An antibody Fv on a UspA-like protein from Saccharomonospora: interface swaps worked through

The target is a universal stress protein UspA-like protein from Saccharomonospora, and the sequence shown may be one domain of it. Proteins of this family are widespread in bacteria and are linked to survival under stress. The binder is an antibody Fv, a VH paired with a VL.

Target sequence: MPGDTPTGGTIVVGIDGSPASRQALRWACFQAEITEASVLAMSVREESELLPGSEFALRQRGAWRDDDAVRAALHRDVGMVATSAPVRELVVTGEPADELLAAAADADLLVLGAHGYRALSTTPLGGVATECVRRAVCPLVLVPAAPAR

Starting design, VH then VL: VH: DVQLQESGPSLVKPSQTLSLTCSVTGDSRSRKSSSWIRKFPGNRLEYMGYVFGSVGADYNPSLKSRISITRDTSKNQYYLDLNSVTTEDTATYYCANFDVRYWGQGTLVTVSA VL: DIVLTQSPATLSVTPGNSVSLSCRASQSGTSKVHWYQQKSHESPRLLIKATSTLVSGIPSRFSGSGSGTDFTLSINSVETEDFGMYFCQQLHGNHITFGGGTKLEIK

Binder residues carry the prefix H: or L: for their chain; residues without a prefix belong to the target. Numbering runs sequentially along each chain. The site combines strand residues such as S38, L40, R88 and E89, helix residues such as R71, H75, A103 and D106, and loop residues such as G8, S84 and D108. It therefore offers greasy patches, two arginines and several acids. All structures and outcomes here are computed predictions; nothing has been measured.

In each trial, one or more swaps are made in the working design, which is the best design so far. At first, that is the starting design.

Trial 1. Does the H:S35H/L:L91I variant retain less affinity for the target than the working design?

Result: Yes, it is predicted to retain much less, so the working design is unchanged. H:S35, in CDR-H1, hydrogen-bonds to R88, while L:L91, in CDR-L3, makes only slight contact with H75 and V87. The model cannot place the variant reliably, so its new contacts cannot be read. Histidine is bulkier than serine and may fit poorly beside R88, but the two swaps are not separated.

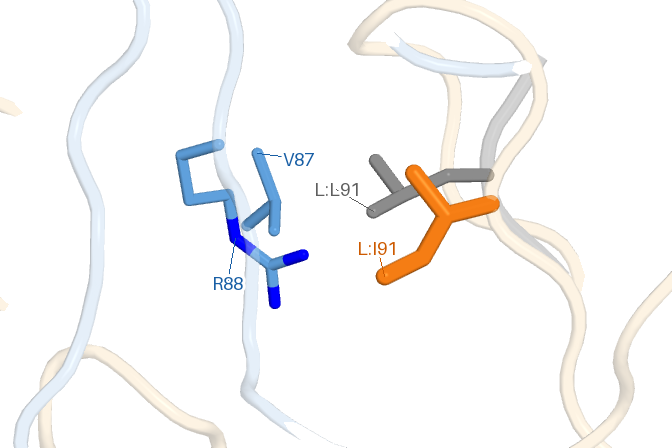
Close-up of L:L91I with target residues V87 and R88; the old side chain is gray, the new one orange and the target blue. The close-ups each come from a single predicted structure, whose polar contacts are dashed; some don't hold up in repeat predictions, and the text doesn't count them.

Trial 2. Explain whether the H:R29I/H:S54D variant gains or loses affinity for the target compared with the working design.

Result: It is predicted to lose affinity, and the swaps are not kept. H:R29, in CDR-H1, lies against D108; isoleucine there only grazes D106. In CDR-H2, H:D54 stays at the edge of D106, just as the serine does. L:I96 gains contact with R88, which does not rescue the variant. One likely factor is that H:D54 sets a negative charge near the negative D106, though H:R29I may contribute as well.

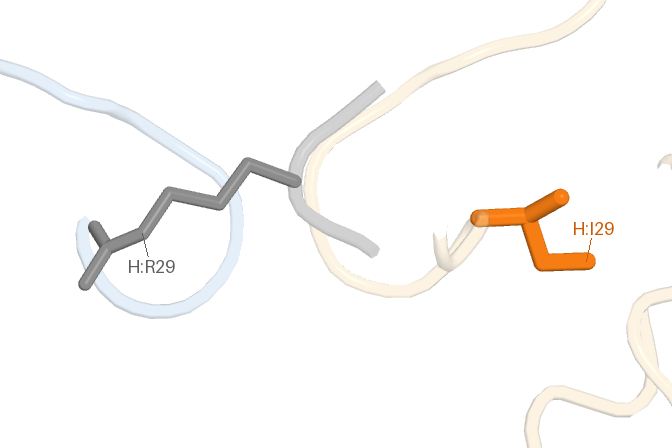
Close-up of H:R29I, with the old binder laid onto the new pose; no target residue is close enough to be drawn.

Trial 3. Statement: H:F52L/H:F98Y would impair recognition of the target. True?

Result: True, recognition is predicted to be greatly impaired, and the working design stands. H:F52, in CDR-H2, sits among T10, V12, L40, A103 and D106. H:F98, in CDR-H3, covers S38, V39, L40 and R88, and its backbone hydrogen-bonds to R88. No trustworthy placement emerges for the variant. Leucine offers less surface than phenylalanine and tyrosine adds a polar hydroxyl, so either swap could disturb this mostly greasy contact; the trial cannot say which matters more.

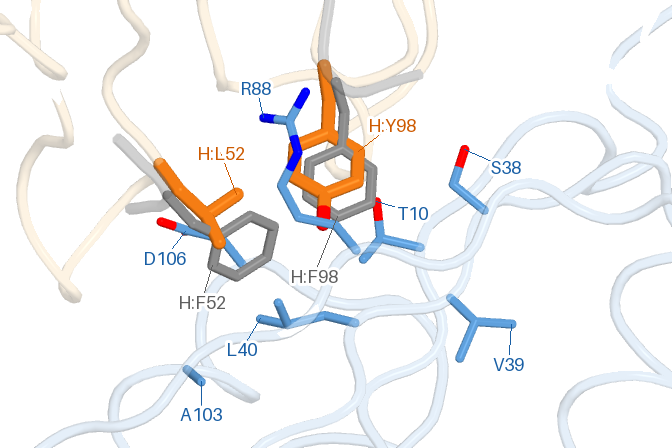
Close-up of H:F98Y and H:F52L with target residues T10, S38, V39, L40, R88, A103 and D106.

Trial 4. What happens to binding in the H:D99N/L:N94K variant?

Result: It likely stays about where it is, so the swaps are not adopted. H:D99, in CDR-H3, hydrogen-bonds to S38 and touches P86; asparagine keeps only the P86 contact. L:N94, in CDR-L3, rests on E89, whereas lysine makes only slight contact with H75 and E89. These contacts look a little poorer, and they do not explain why the prediction holds level.

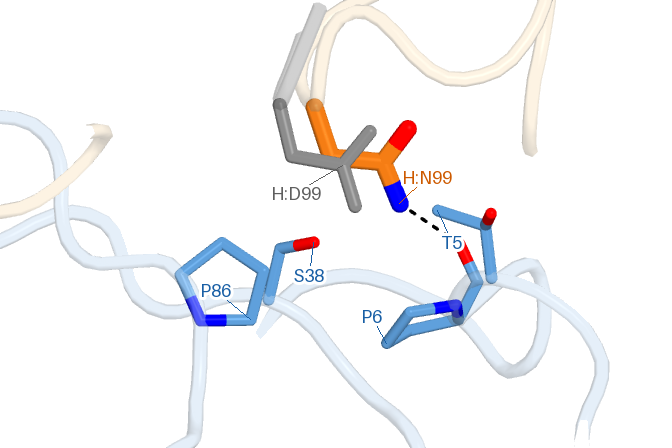
Close-up of H:D99N with target residues T5, P6, S38 and P86.

Trial 5. Would the H:S35L/L:I96L variant be preferred over the working design for engaging the target?

Result: No, the working design is predicted to bind better, and it stays. Leucine at H:35 loses the hydrogen bond to R88 and only brushes that residue. L:I96 and its leucine replacement, in CDR-L3, both touch R88 lightly. The side chain of L:N94 gains a hydrogen bond to the backbone of E89, yet the variant still falls behind. A plausible reason is that leucine has no polar group to offer the charged R88.

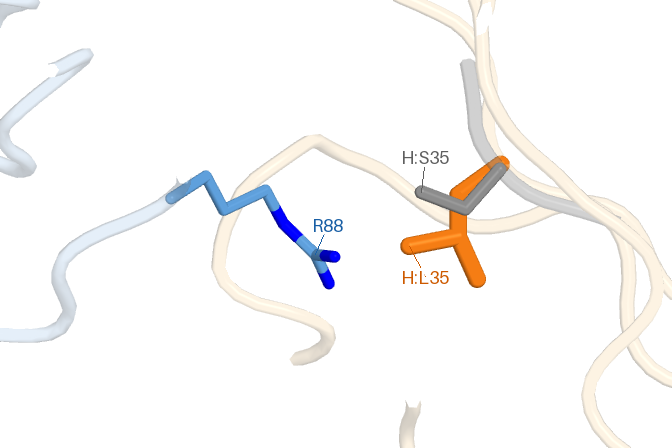
Close-up of H:S35L with target residue R88.

Trial 6. What is the net effect on binding when the working design is altered to give the H:R29K variant?

Result: No clear net effect is predicted, and arginine remains. Lysine still lies against D108 and also reaches G9. Both side chains are positive, so the attraction to the acid is probably preserved.

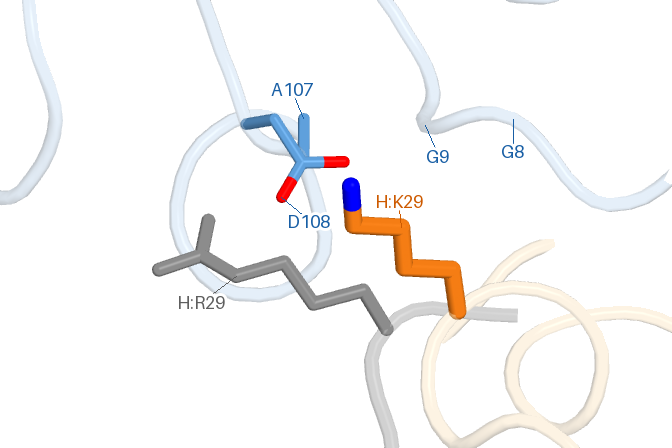
Close-up of H:R29K with target residues G8, G9, A107 and D108.

Trial 7. Does the H:R29W/H:S30R variant retain less affinity for the target than the working design?

Result: No, it is expected to retain about the same, and neither swap is kept. Tryptophan leaves D108 and settles against P6, G8 and G9. Next to it in CDR-H1, H:S30 has only a slight contact with G8, and arginine there finds no lasting partner. The broad aromatic surface of tryptophan may make up for the lost charge contact.

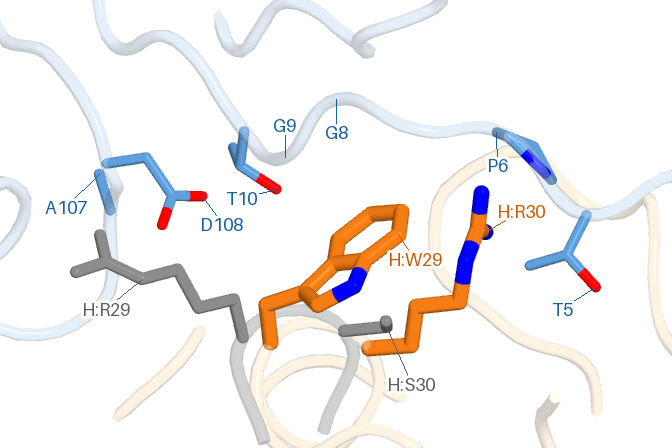
Close-up of H:R29W and H:S30R with target residues T5, P6, G8, G9, T10, A107 and D108.

Trial 8. Explain whether the H:Y50R variant gains or loses affinity for the target compared with the working design.

Result: It is predicted to lose a great deal of affinity, so tyrosine stays. H:Y50, in CDR-H2, lies against R88, and its side chain hydrogen-bonds to the backbone of E89. With arginine the model gives no dependable pose. Because this is the only swap, the loss belongs to it. The likely problem is a second positive charge placed where R88 already sits.

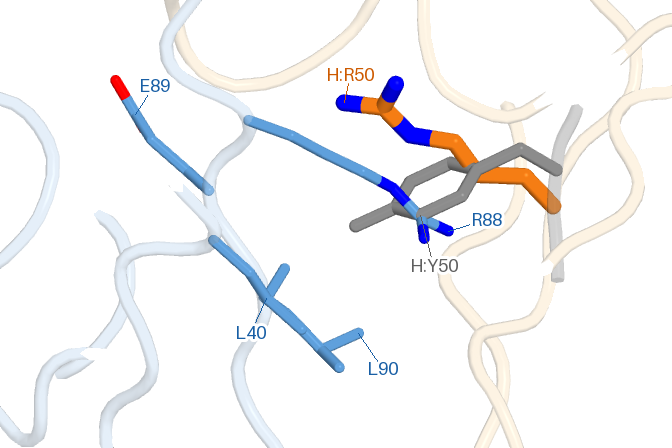
Close-up of H:Y50R with target residues L40, R88, E89 and L90.

Trial 9. Statement: H:S30T/L:S31G would impair recognition of the target. True?

Result: Not true; recognition is predicted to hold roughly steady, and the working design is unchanged. Threonine at H:30 lightly touches T7 and G8, much as serine touches G8. L:31, in CDR-L1, has no lasting target contact with either residue. Both swaps are small and leave the interface almost as it was, which probably accounts for the level result.

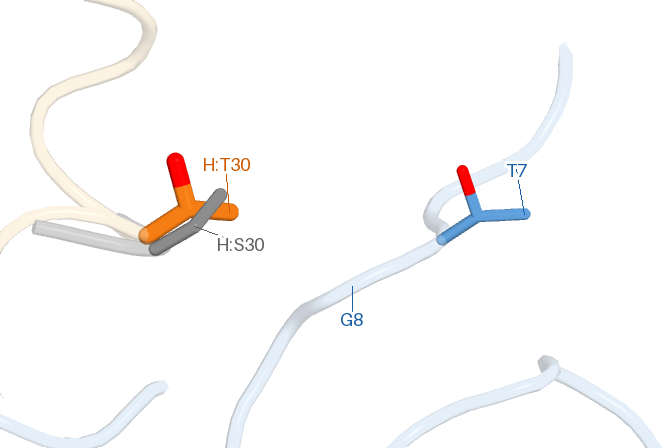
Close-up of H:S30T with target residues T7 and G8.

Trial 10. What happens to binding in the H:S30H/L:S31K variant?

Result: It likely goes up, and both swaps are carried forward in the working design. Histidine at H:30 now rests on G8, where serine only grazed it. Lysine at L:31 lies against G79, where serine had no steady partner. Longer side chains probably reach the target better at these two edges, but the trial does not show how the gain divides between them.

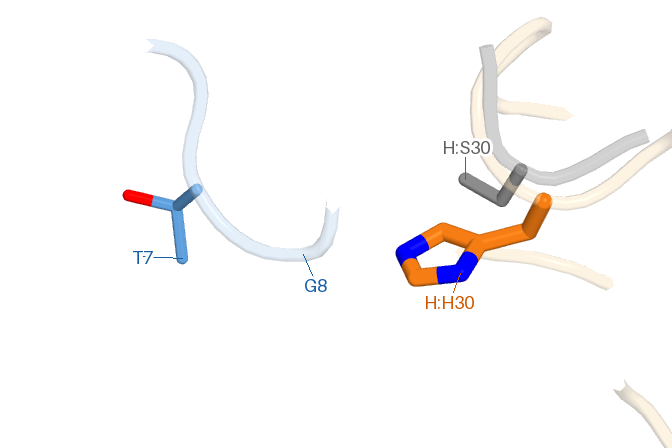
Close-up of H:S30H with target residues T7 and G8.

Trial 11. Would the H:G53I/L:L91H variant be preferred over the working design for engaging the target?

Result: No, the working design is predicted to bind much better, and it stays. H:G53, in CDR-H2, sits at the margin of D106; isoleucine presses against that acid. At the same time, the salt bridge between H:R71 and D106 disappears. L:91 touches V87 and R88 only lightly before and after. Bulky, greasy isoleucine may interfere with the charge pairing at D106, although L:L91H cannot be cleared of blame.

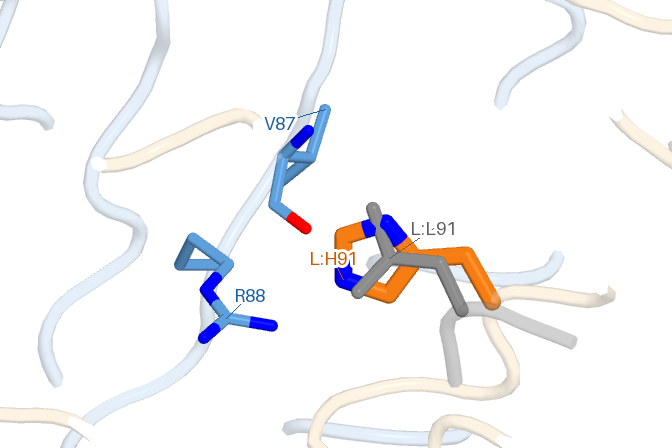
Close-up of L:L91H with target residues V87 and R88.

Trial 12. What is the net effect on binding when the working design is altered to give the H:H30T/H:F98V variant?

Result: A large net loss is predicted, and H:H30 and H:F98 remain. Threonine loses the G8 contact. Valine keeps the backbone hydrogen bond to R88 and some contact with that residue, but no longer covers S38, V39 and L40. Hydrogen bonds from H:R29 to the backbone of T7 and from H:D99 to S38 also vanish. H:Y50 gains contact with L40 and L:N94 with E89, which is not enough. Valine is probably too small to replace the phenylalanine surface, but the share due to H:H30T is unknown.

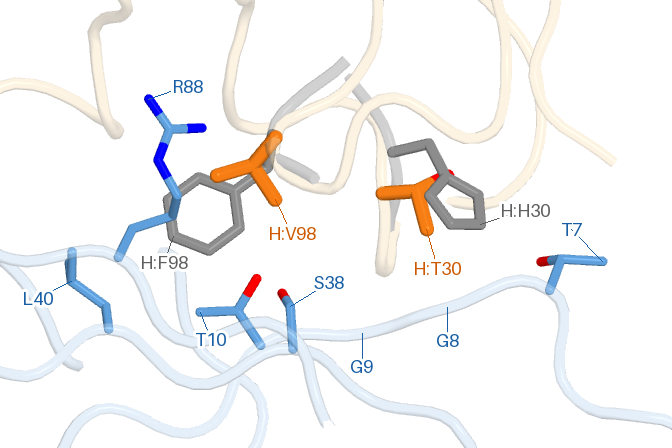
Close-up of H:F98V and H:H30T with target residues T7, G8, G9, T10, S38, L40 and R88.

Trial 13. Does the H:K32G variant retain less affinity for the target than the working design?

Result: No, it is predicted to hold more, and glycine joins the working design. H:K32, in CDR-H1, lies against D106, a pairing of opposite charges; glycine merely skims the same residue. The swap is made alone, so the gain is its own, yet the contacts do not explain it. On paper, a favorable contact has been given up.

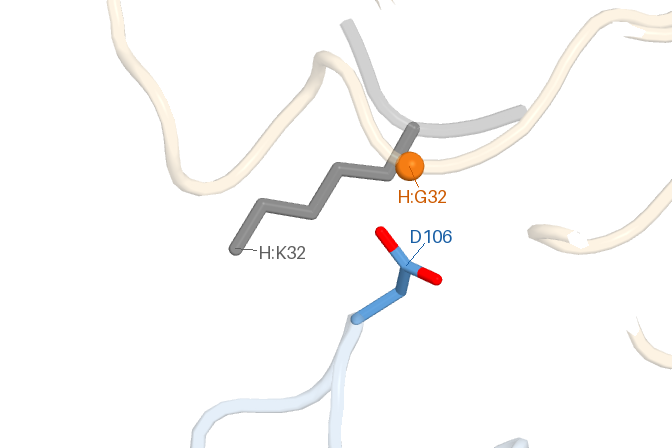
Close-up of H:K32G with target residue D106.

Trial 14. Explain whether the H:S54N/L:K32P variant gains or loses affinity for the target compared with the working design.

Result: It is predicted to gain affinity, and both swaps are carried forward. H:N54 meets D106 as lightly as serine did. In CDR-L1, L:K32 only glances off T83, while proline sits against S84. Nearby, L:G93 forms backbone-to-backbone hydrogen bonds with V87 and E89, and L:N94 moves onto H75, while L:A50 gives up S84. The new contacts are all in the light chain, which hints that proline helps, but neither swap is tested alone.

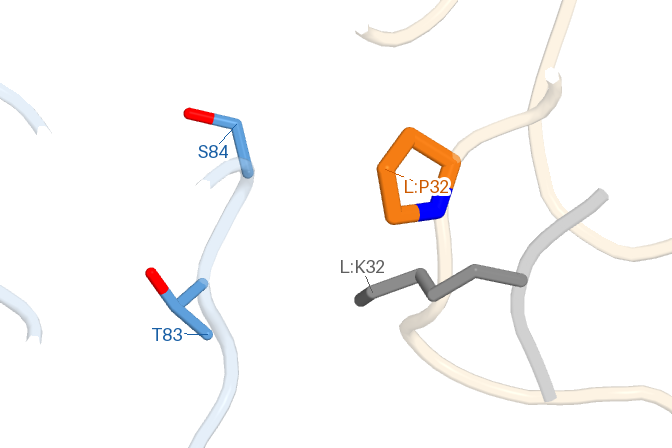
Close-up of L:K32P with target residues T83 and S84.

Trial 15. Statement: H:N97R/L:S56L would impair recognition of the target. True?

Result: True, recognition is predicted to be greatly impaired, and the working design is kept. H:97, in CDR-H3, has no steady target contact with either residue. L:S56, in CDR-L2, hydrogen-bonds through its side chain to the backbone of G3; leucine, which cannot do this, only brushes D4. H:R31 gains a salt bridge with D108, but H:S35 loses its hydrogen bond to R88 and H:F98 loses T10 and S38. The lost polar contact at L:56 is a likely contributor, not a proven sole cause.

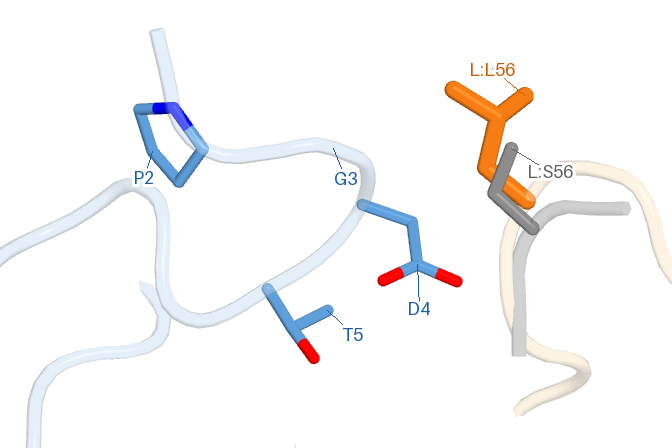
Close-up of L:S56L with target residues P2, G3, D4 and T5.

The overall best is the working design after trial 14. It carries H:S30H, H:K32G, H:S54N, L:S31K and L:K32P, and is predicted to bind far better than the starting design.

Final design, VH then VL: VH: DVQLQESGPSLVKPSQTLSLTCSVTGDSRHRGSSSWIRKFPGNRLEYMGYVFGNVGADYNPSLKSRISITRDTSKNQYYLDLNSVTTEDTATYYCANFDVRYWGQGTLVTVSA VL: DIVLTQSPATLSVTPGNSVSLSCRASQSGTKPVHWYQQKSHESPRLLIKATSTLVSGIPSRFSGSGSGTDFTLSINSVETEDFGMYFCQQLHGNHITFGGGTKLEIK

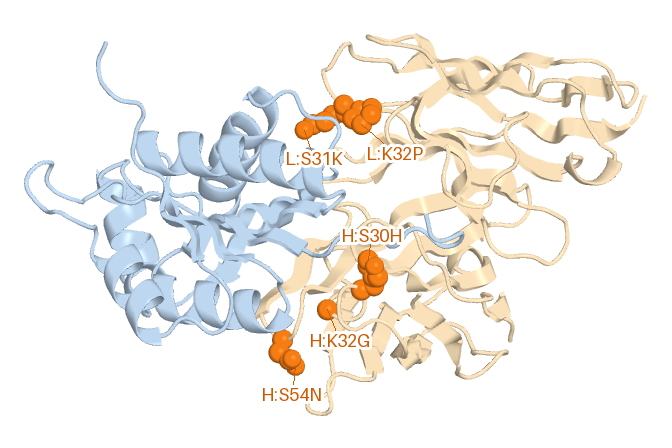
The whole final complex, with the target pale blue, the binder pale orange and the side chains that differ from the start shown as orange spheres.

What does this target want from a binder? The predictions favor a greasy aromatic core, with phenylalanine at H:52 and H:98 set around L40 and its neighbors. Every swap tried at these two positions falls far behind, though always in company with another swap. H:V55 adds a greasy contact with M42, V92, A102 and A103, but is never varied.

Around R88, the predictions favor a small polar residue at H:35, since both histidine and leucine come with losses in paired trials. They favor tyrosine at H:50, and arginine there is clearly disfavored. Charges should be matched: H:D58 pairs with R71, H:R71 with D106, and L:K49 with E36, although these three are not tested directly.

The edges are more forgiving. H:29 tolerates lysine, and tryptophan in a paired trial. Glycine suits H:32, for reasons the contacts leave open. In the light chain, serine at L:56 and proline at L:32 look favorable, with the doubt that paired swaps leave. Best avoided are added positive charge beside R88 and, more tentatively, an acid at H:54 or greasy bulk at H:53, both close to D106.